Student: Which surface of the target, a cupredoxin domain-containing protein from Micrococcaceae, does this antibody Fv cover?

Target: MRLSNRVLAAAAAGLLTGLAGCGSPGGGAAPQPTSSGSSSVAQDSSGSATVTISGFAYQVPASVKPGATVTVVNKDSAPHTVTAKDKGGFDVEVDAGKTATFTAPAEAGEYGIICTFHPKMSGTLVVK

Starting binder: VH: QVQLVQSGAEVKKPGASVKVSCKAFGYTFTNYAIHWVRQAPGQGLEWVGWIFMNIDAARYAQKFQGRVTMTRDTSISTAYMELSRLRSDDTAVYYCARTYITDDYPFDSWGQGTMVTVSS VL: DIQMTQSPSSVSASVGDRVTIACQASQYIDDDLNWYQQRPGKAPQLLIYAAKNLQSGVPSRFSGSGSGTDFTLTINSLQPEDFATYYCQQTYMIPWTFGGGTKLEIK

Folding the sequences together gives this model.
Amino acid sequence: MRLSNRVLAAAAAGLLTGLAGCGSPGGGAAPQPTSSGSSSVAQDSSGSATVTISGFAYQVPASVKPGATVTVVNKDSAPHTVTAKDKGGFDVEVDAGKTATFTAPAEAGEYGIICTFHPKMSGTLVVK
Amino acid sequence: QVQLVQSGAEVKKPGASVKVSCKAFGYTFTNYAIHWVRQAPGQGLEWVGWIFMNIDAARYAQKFQGRVTMTRDTSISTAYMELSRLRSDDTAVYYCARTYITDDYPFDSWGQGTMVTVSS
Amino acid sequence: DIQMTQSPSSVSASVGDRVTIACQASQYIDDDLNWYQQRPGKAPQLLIYAAKNLQSGVPSRFSGSGSGTDFTLTINSLQPEDFATYYCQQTYMIPWTFGGGTKLEIK
């Protein structure tokens, strides 16, 4: 059995607290989504819903809640994807240096992740 | 036992489209990805793109972006490649091949090939 | 794109000979390198995956070596069925490019 060669393992869990930003109506830049209260509320046990890509590796949080909005932050100078390997239905492209979002699966479980541009990049999203 | 069976040869005019099918037998279709590779007469192998059978996610080589679409119908274990705006230099044998979704990604089974001829 | 340079483009050899085919990547690809055999009029068939692993059913006279950018396919004691064209392929990043091929002909 061959071990994953040069697998860039996810190093850390639960890294990035999402920063709320939202447009308001009326034309100007409108940064406020749900600005009041969110950061002062006790954080739930799921941690942040952020997947960070750096060095051709996924840094996946320990878990996300079913149906959560997952933010993908690509710190590499190459484009990547967060694509469901066999189940879960998600497929999001994230350009070099950009962010994107996807919705976590509705059912609890472990969901394989692959980059379809760099197929040796893999990880696991835990939904619970 | 594992077998990929492709649709028959096609003759097309420049500007037309062609859709090639690849039907899988003898394995669990959704555990694999299907790749498309072409070979012009007397030439080497050229990767066109791949599609995941379990999710409808496809990626293409840059030179085919905008002209190729890869799809699948999991109910009949069949993958498709459609190439549009055909030119004479698209004349080739088009192969489908599978990979198991693992770290190694070898093309361990190939279809028999489909000859596509583009001539005026 | 990663370019794969195969050499030689053709070789004439006799049954029983040892043949070595080289494949060079334009950048680092670790061991993400496969070898295929293609007989005239047939689809390619997998011989070696991940640089050195023999596919099930492939005779032990075939072997692969290398990592990084330089790879070799060796055929020990050539058999009549080995006269074919051989291709390397990188699977490090898309497009999964192939080498130009090496045609092995009977002398």

Tutor: It covers the stretch from I114 to K120 and a charged patch comprising K85, D86, D91 and E93. Binder residues are marked HC or LC, for heavy or light chain, and numbered sequentially along each; unmarked residues are the target's. All structures and binding effects here are computed estimates that need experimental confirmation.

Student: Assess whether HC R59L with LC I94V damages binding.

Tutor: It does; predicted binding suffers badly. HC R59 forms salt bridges with D91 and E93, and LC I94 lies against F117. This candidate has no reliable pose, but leucine cannot supply that charge, a plausible cause.

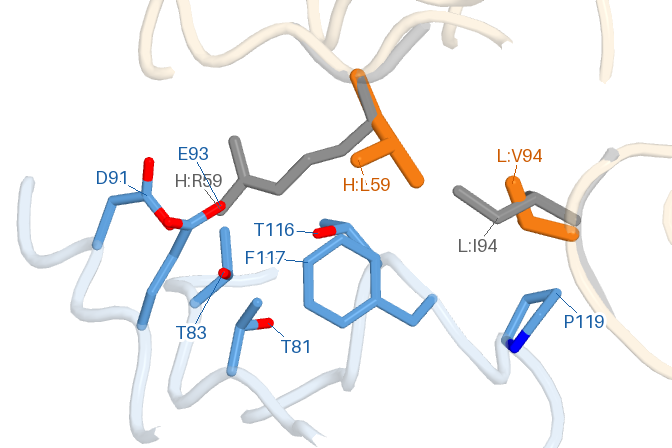
HC R59L and LC I94V near D91, E93 and F117, with old side chains gray, new ones orange and target residues blue. In every panel, a dashed line is a polar contact in that particular model; the text goes by what most predictions agree on, which may be fewer bonds.

Student: Do HC R59N, HC D103P, LC Y28V and LC Y92F together reduce affinity?

Tutor: Yes, predicted affinity falls sharply. The positive charge facing D91 and E93 goes again, and proline may constrain the loop beside K120. With four swaps and an uncertain pose, blame is hard to assign.

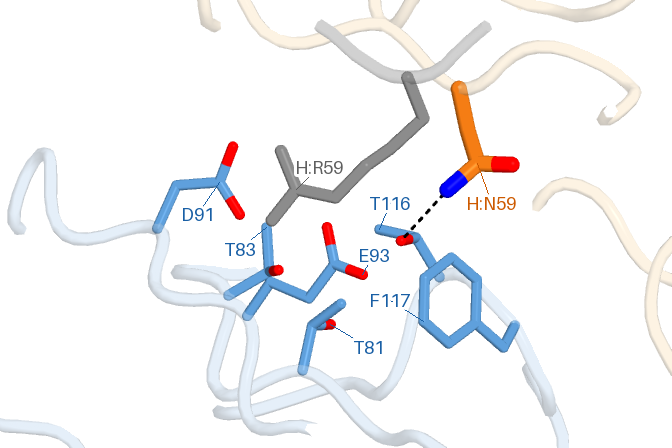
HC R59N beside D91, E93 and T116.

Student: True or false: combining HC I101T, LC Y28F, LC D31I and LC N53F favors binding.

Tutor: False; it is predicted to disfavor binding strongly. Of the original residues, only HC I101 has a steady contact, against K85. No dependable pose emerges, so the contacts leave the size of the drop unexplained.

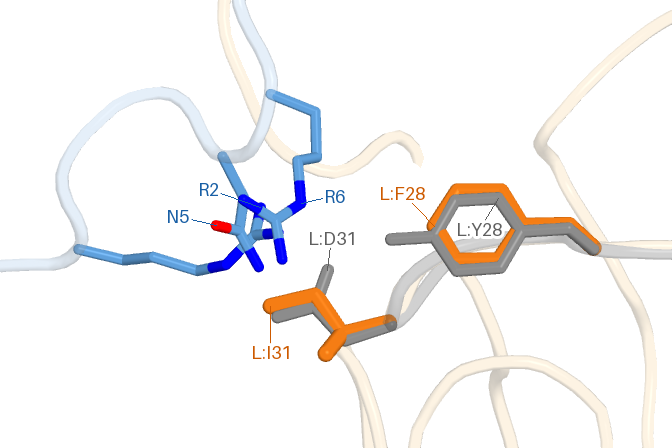
LC D31I and LC Y28F overlaid on the earlier pose, with R2, N5 and R6.

Student: If the parent sequence acquires HC R59V and HC D104Y, which way does binding move?

Tutor: Far downward, the predictions say. The candidate's placement is unclear, but neutral side chains cannot keep the salt bridges from HC R59 to D91 and E93, or from HC D104 to K120.

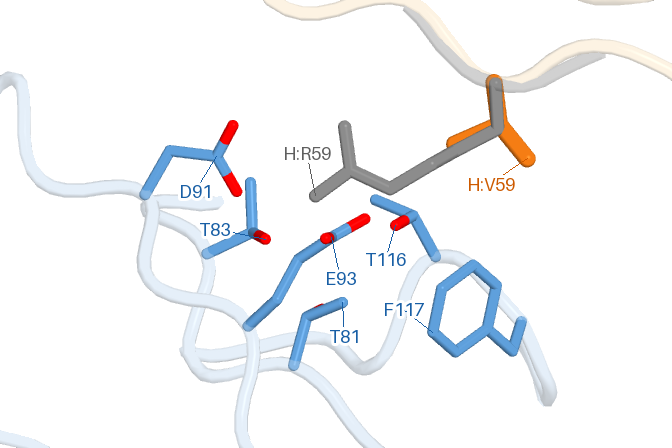
HC R59V overlaid on the earlier pose near D91 and E93.

Student: Tell me whether HC D103W with LC Y92F leaves binding better or worse.

Tutor: Worse, as modelled. HC D103 rests against K120, while LC Y92 only grazes H118 and P119. Tryptophan may crowd that loop, though there is no trustworthy pose to check.

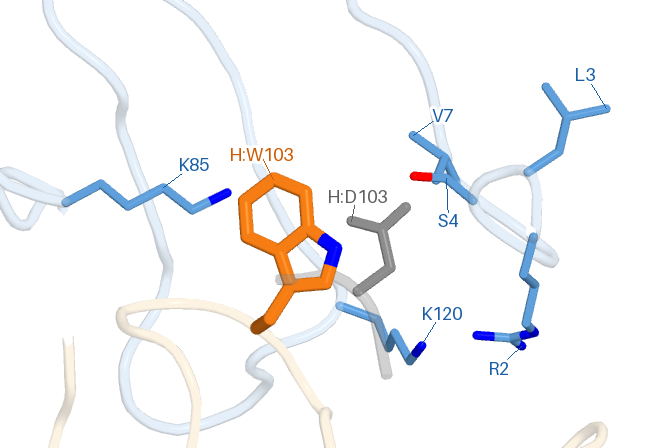
HC D103W overlaid on the earlier pose, with R2, K85 and K120.

Student: Assuming HC N54W were built, would it beat the parent sequence?

Tutor: Probably not; they're predicted to be about even. This CDR-H2 residue trades a hydrogen bond to the D86 backbone for one to the A84 backbone, and lies against K85 and D86. The pose shifts and HC W50 loses its hydrogen bond to T116, so gains and losses may cancel.

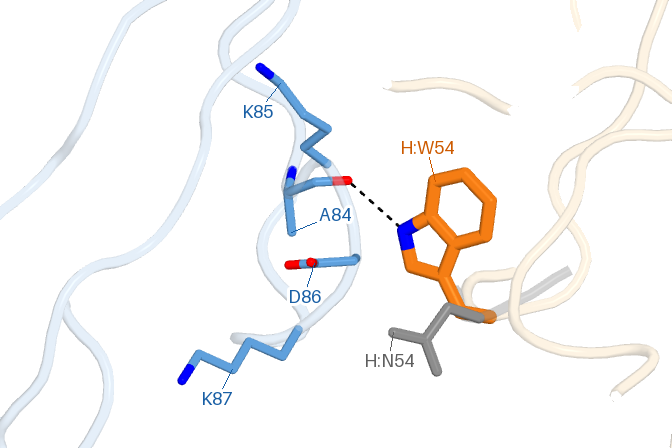
HC N54W beside A84, K85 and D86.

Student: Assess whether HC W50L plus LC W96Y harms binding.

Tutor: It does, severely, in the prediction. Both tryptophans touch P119, and HC W50 hydrogen-bonds to the T116 backbone, which leucine's side chain cannot do. The new pose is unresolved, and either swap could be responsible.

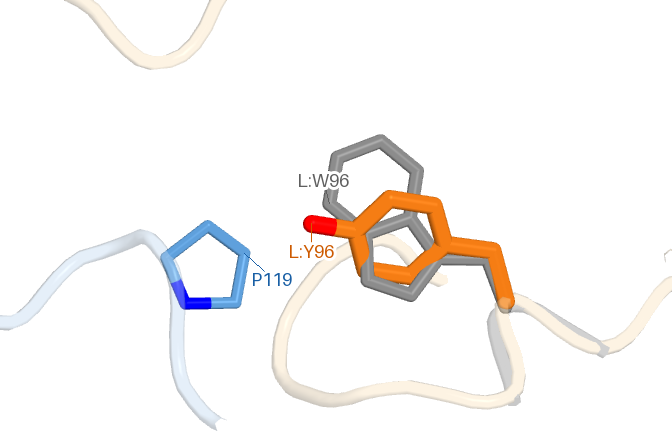
LC W96Y overlaid on the earlier pose beside P119.

Student: Does combining HC W50F, HC N54Y, HC D103H and HC D104W lower affinity?

Tutor: Yes, computed affinity decreases. HC F50 loses the T116 hydrogen bond, and HC Y54 bonds to the backbone of A84 instead of D86. HC H103 and HC W104 leave K120 for P119. The new packing apparently fails to repay the lost hydrogen bond and salt bridge.

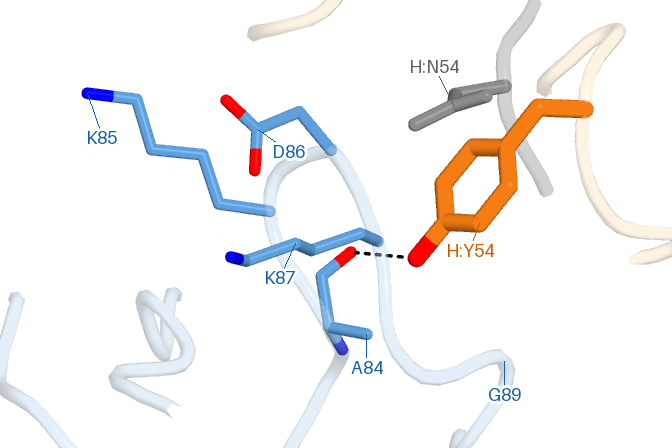
HC N54Y beside A84, K85 and D86.

Student: True or false: HC Y105F favors binding.

Tutor: False; predicted binding is about unchanged, and the parent sequence stays. Either ring at this CDR-H3 position sits against I114 and P119, suggesting the hydroxyl is dispensable.

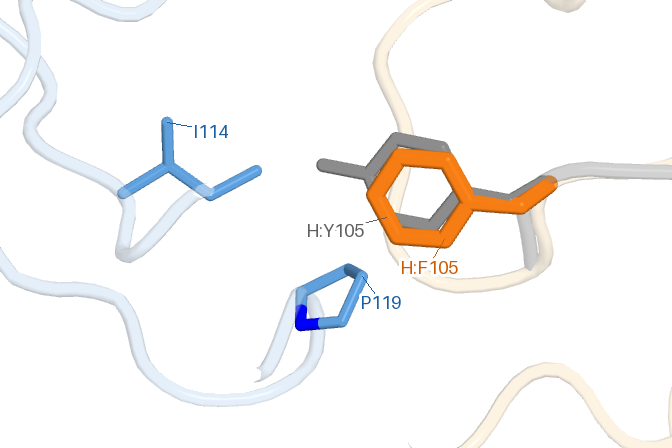
HC Y105F with I114 and P119.

Student: Suppose the parent sequence takes HC D56G and HC Y105F together. Where does binding go?

Tutor: Upward, by prediction, and both swaps carry forward. HC F105 keeps the same partners, and HC position 56 has no steady target contact before or after. Since HC Y105F alone is neutral, the glycine seems to matter, perhaps by letting CDR-H2 relax as the pose shifts.

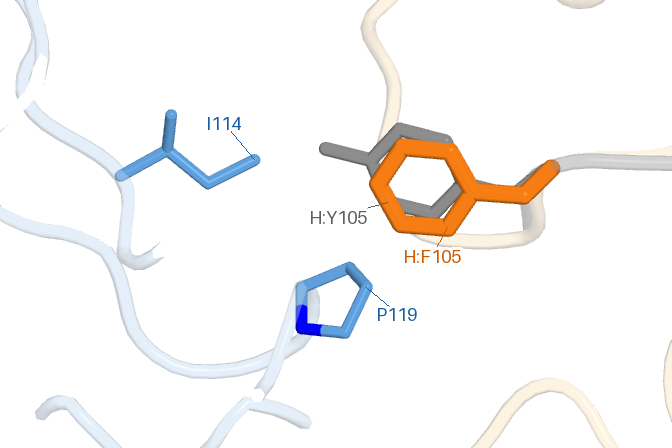
HC Y105F beside I114 and P119, with the old binder overlaid on the new pose.

Student: Is binding better or worse with LC W96F?

Tutor: Much better, as computed, so it joins the parent sequence. Both rings at this CDR-L3 position meet P119, so the contacts alone don't explain it. The pose adjusts, and the smaller ring may let the proline seat more comfortably.

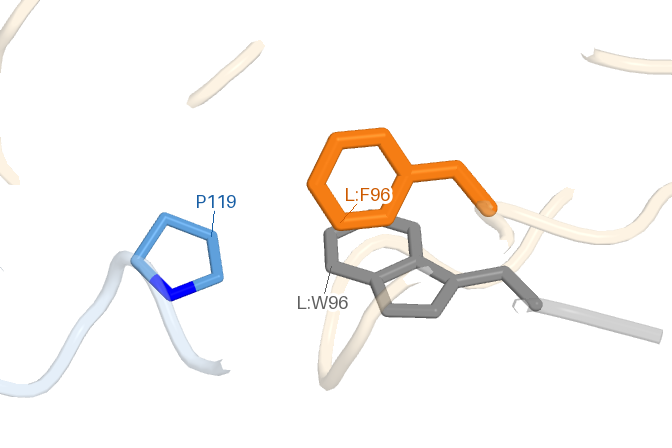
LC W96F beside P119.

Student: Would a candidate with HC F52S, HC N54H, HC T102V and LC Y28M beat that parent sequence?

Tutor: Probably not; it is expected to fall far short. HC S52 gives up the packing against T83, I114 and T116, and LC M28 no longer reaches L8 and A9. HC H54 still bonds to the backbone of D86 but not its side chain. HC position 102 stays disengaged. Lost packing is a likely cost.

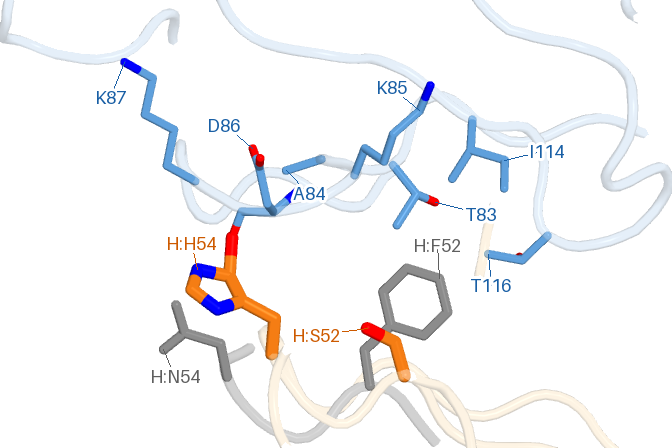
HC N54H and HC F52S near T83, D86, I114 and T116.

Student: Assess whether HC F52Y, HC F105T, LC Y92R and LC I94N together damage binding.

Tutor: They do; modelled binding suffers greatly. HC T105 loses the ring's contacts with I114 and P119, and LC R92 puts positive charge near K120, probably repelling it. New hydrogen bonds from HC Y52 and LC N94 to the backbones of K85 and T116, respectively, seem unable to compensate.

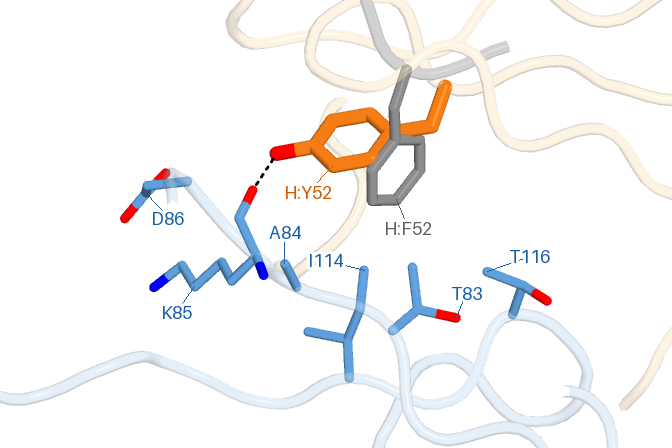
HC F52Y near K85, I114 and T116.

Student: Do HC F52L, HC A57V, HC D103G and LC M93E reduce affinity?

Tutor: No, predicted affinity increases, and all four are kept. HC G103 forms a backbone-to-backbone hydrogen bond with P119, whereas the aspartate only brushes K120, and neighboring HC T102 now engages I114 and P119. LC E93 adds a hydrogen bond to the existing H118 contact, and HC V57 stays against D91. These contacts may outweigh looser packing by HC L52, which just skims I114 and T116, but no swap is isolated.

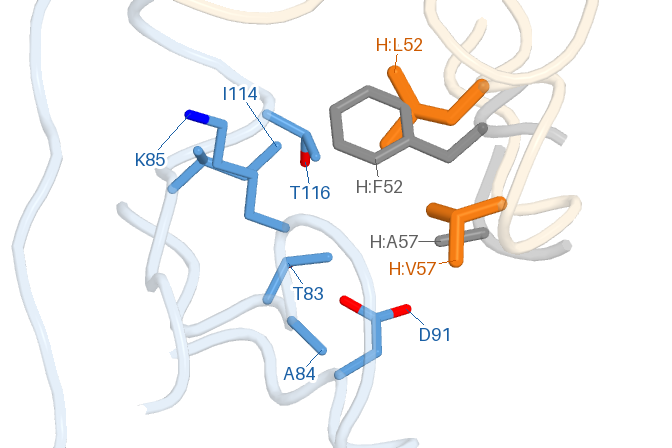
HC F52L and HC A57V near D91, I114 and T116.

Student: Which design comes out best overall?

Tutor: That candidate, predicted to bind far better than the start. It carries HC F52L, HC D56G, HC A57V, HC D103G, HC Y105F, LC M93E and LC W96F.

Final binder: VH: QVQLVQSGAEVKKPGASVKVSCKAFGYTFTNYAIHWVRQAPGQGLEWVGWILMNIGVARYAQKFQGRVTMTRDTSISTAYMELSRLRSDDTAVYYCARTYITGDFPFDSWGQGTMVTVSS VL: DIQMTQSPSSVSASVGDRVTIACQASQYIDDDLNWYQQRPGKAPQLLIYAAKNLQSGVPSRFSGSGSGTDFTLTINSLQPEDFATYYCQQTYEIPFTFGGGTKLEIK

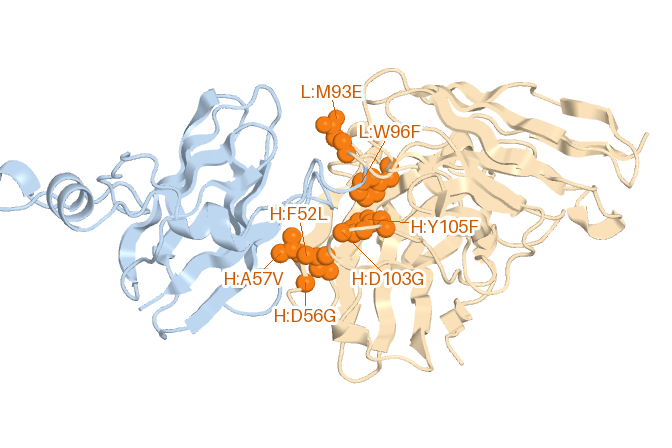
The final complex, with the target pale blue, the binder pale orange and side chains that differ from the start as orange spheres.

Student: What does this target want from a binder?

Tutor: The predictions favor aromatic rings against P119: phenylalanine at LC 96, and phenylalanine or tyrosine at HC 105. Hydrogen bonds hold the surrounding loop, from HC W50 to T116, LC I94's backbone to F117, LC E93 to H118, and HC T102 and HC G103 to P119. Glycine at HC 56 appears to help indirectly.

They also favor matched charges, with HC R59 facing D91 and E93, and HC D104, LC D31 and LC D32 facing R2 and K120. Avoid neutralizing those partners, adding positive charge near K120, replacing HC W50, or putting small polar residues at HC 52 or HC 105, though these cautions all come from combined swaps.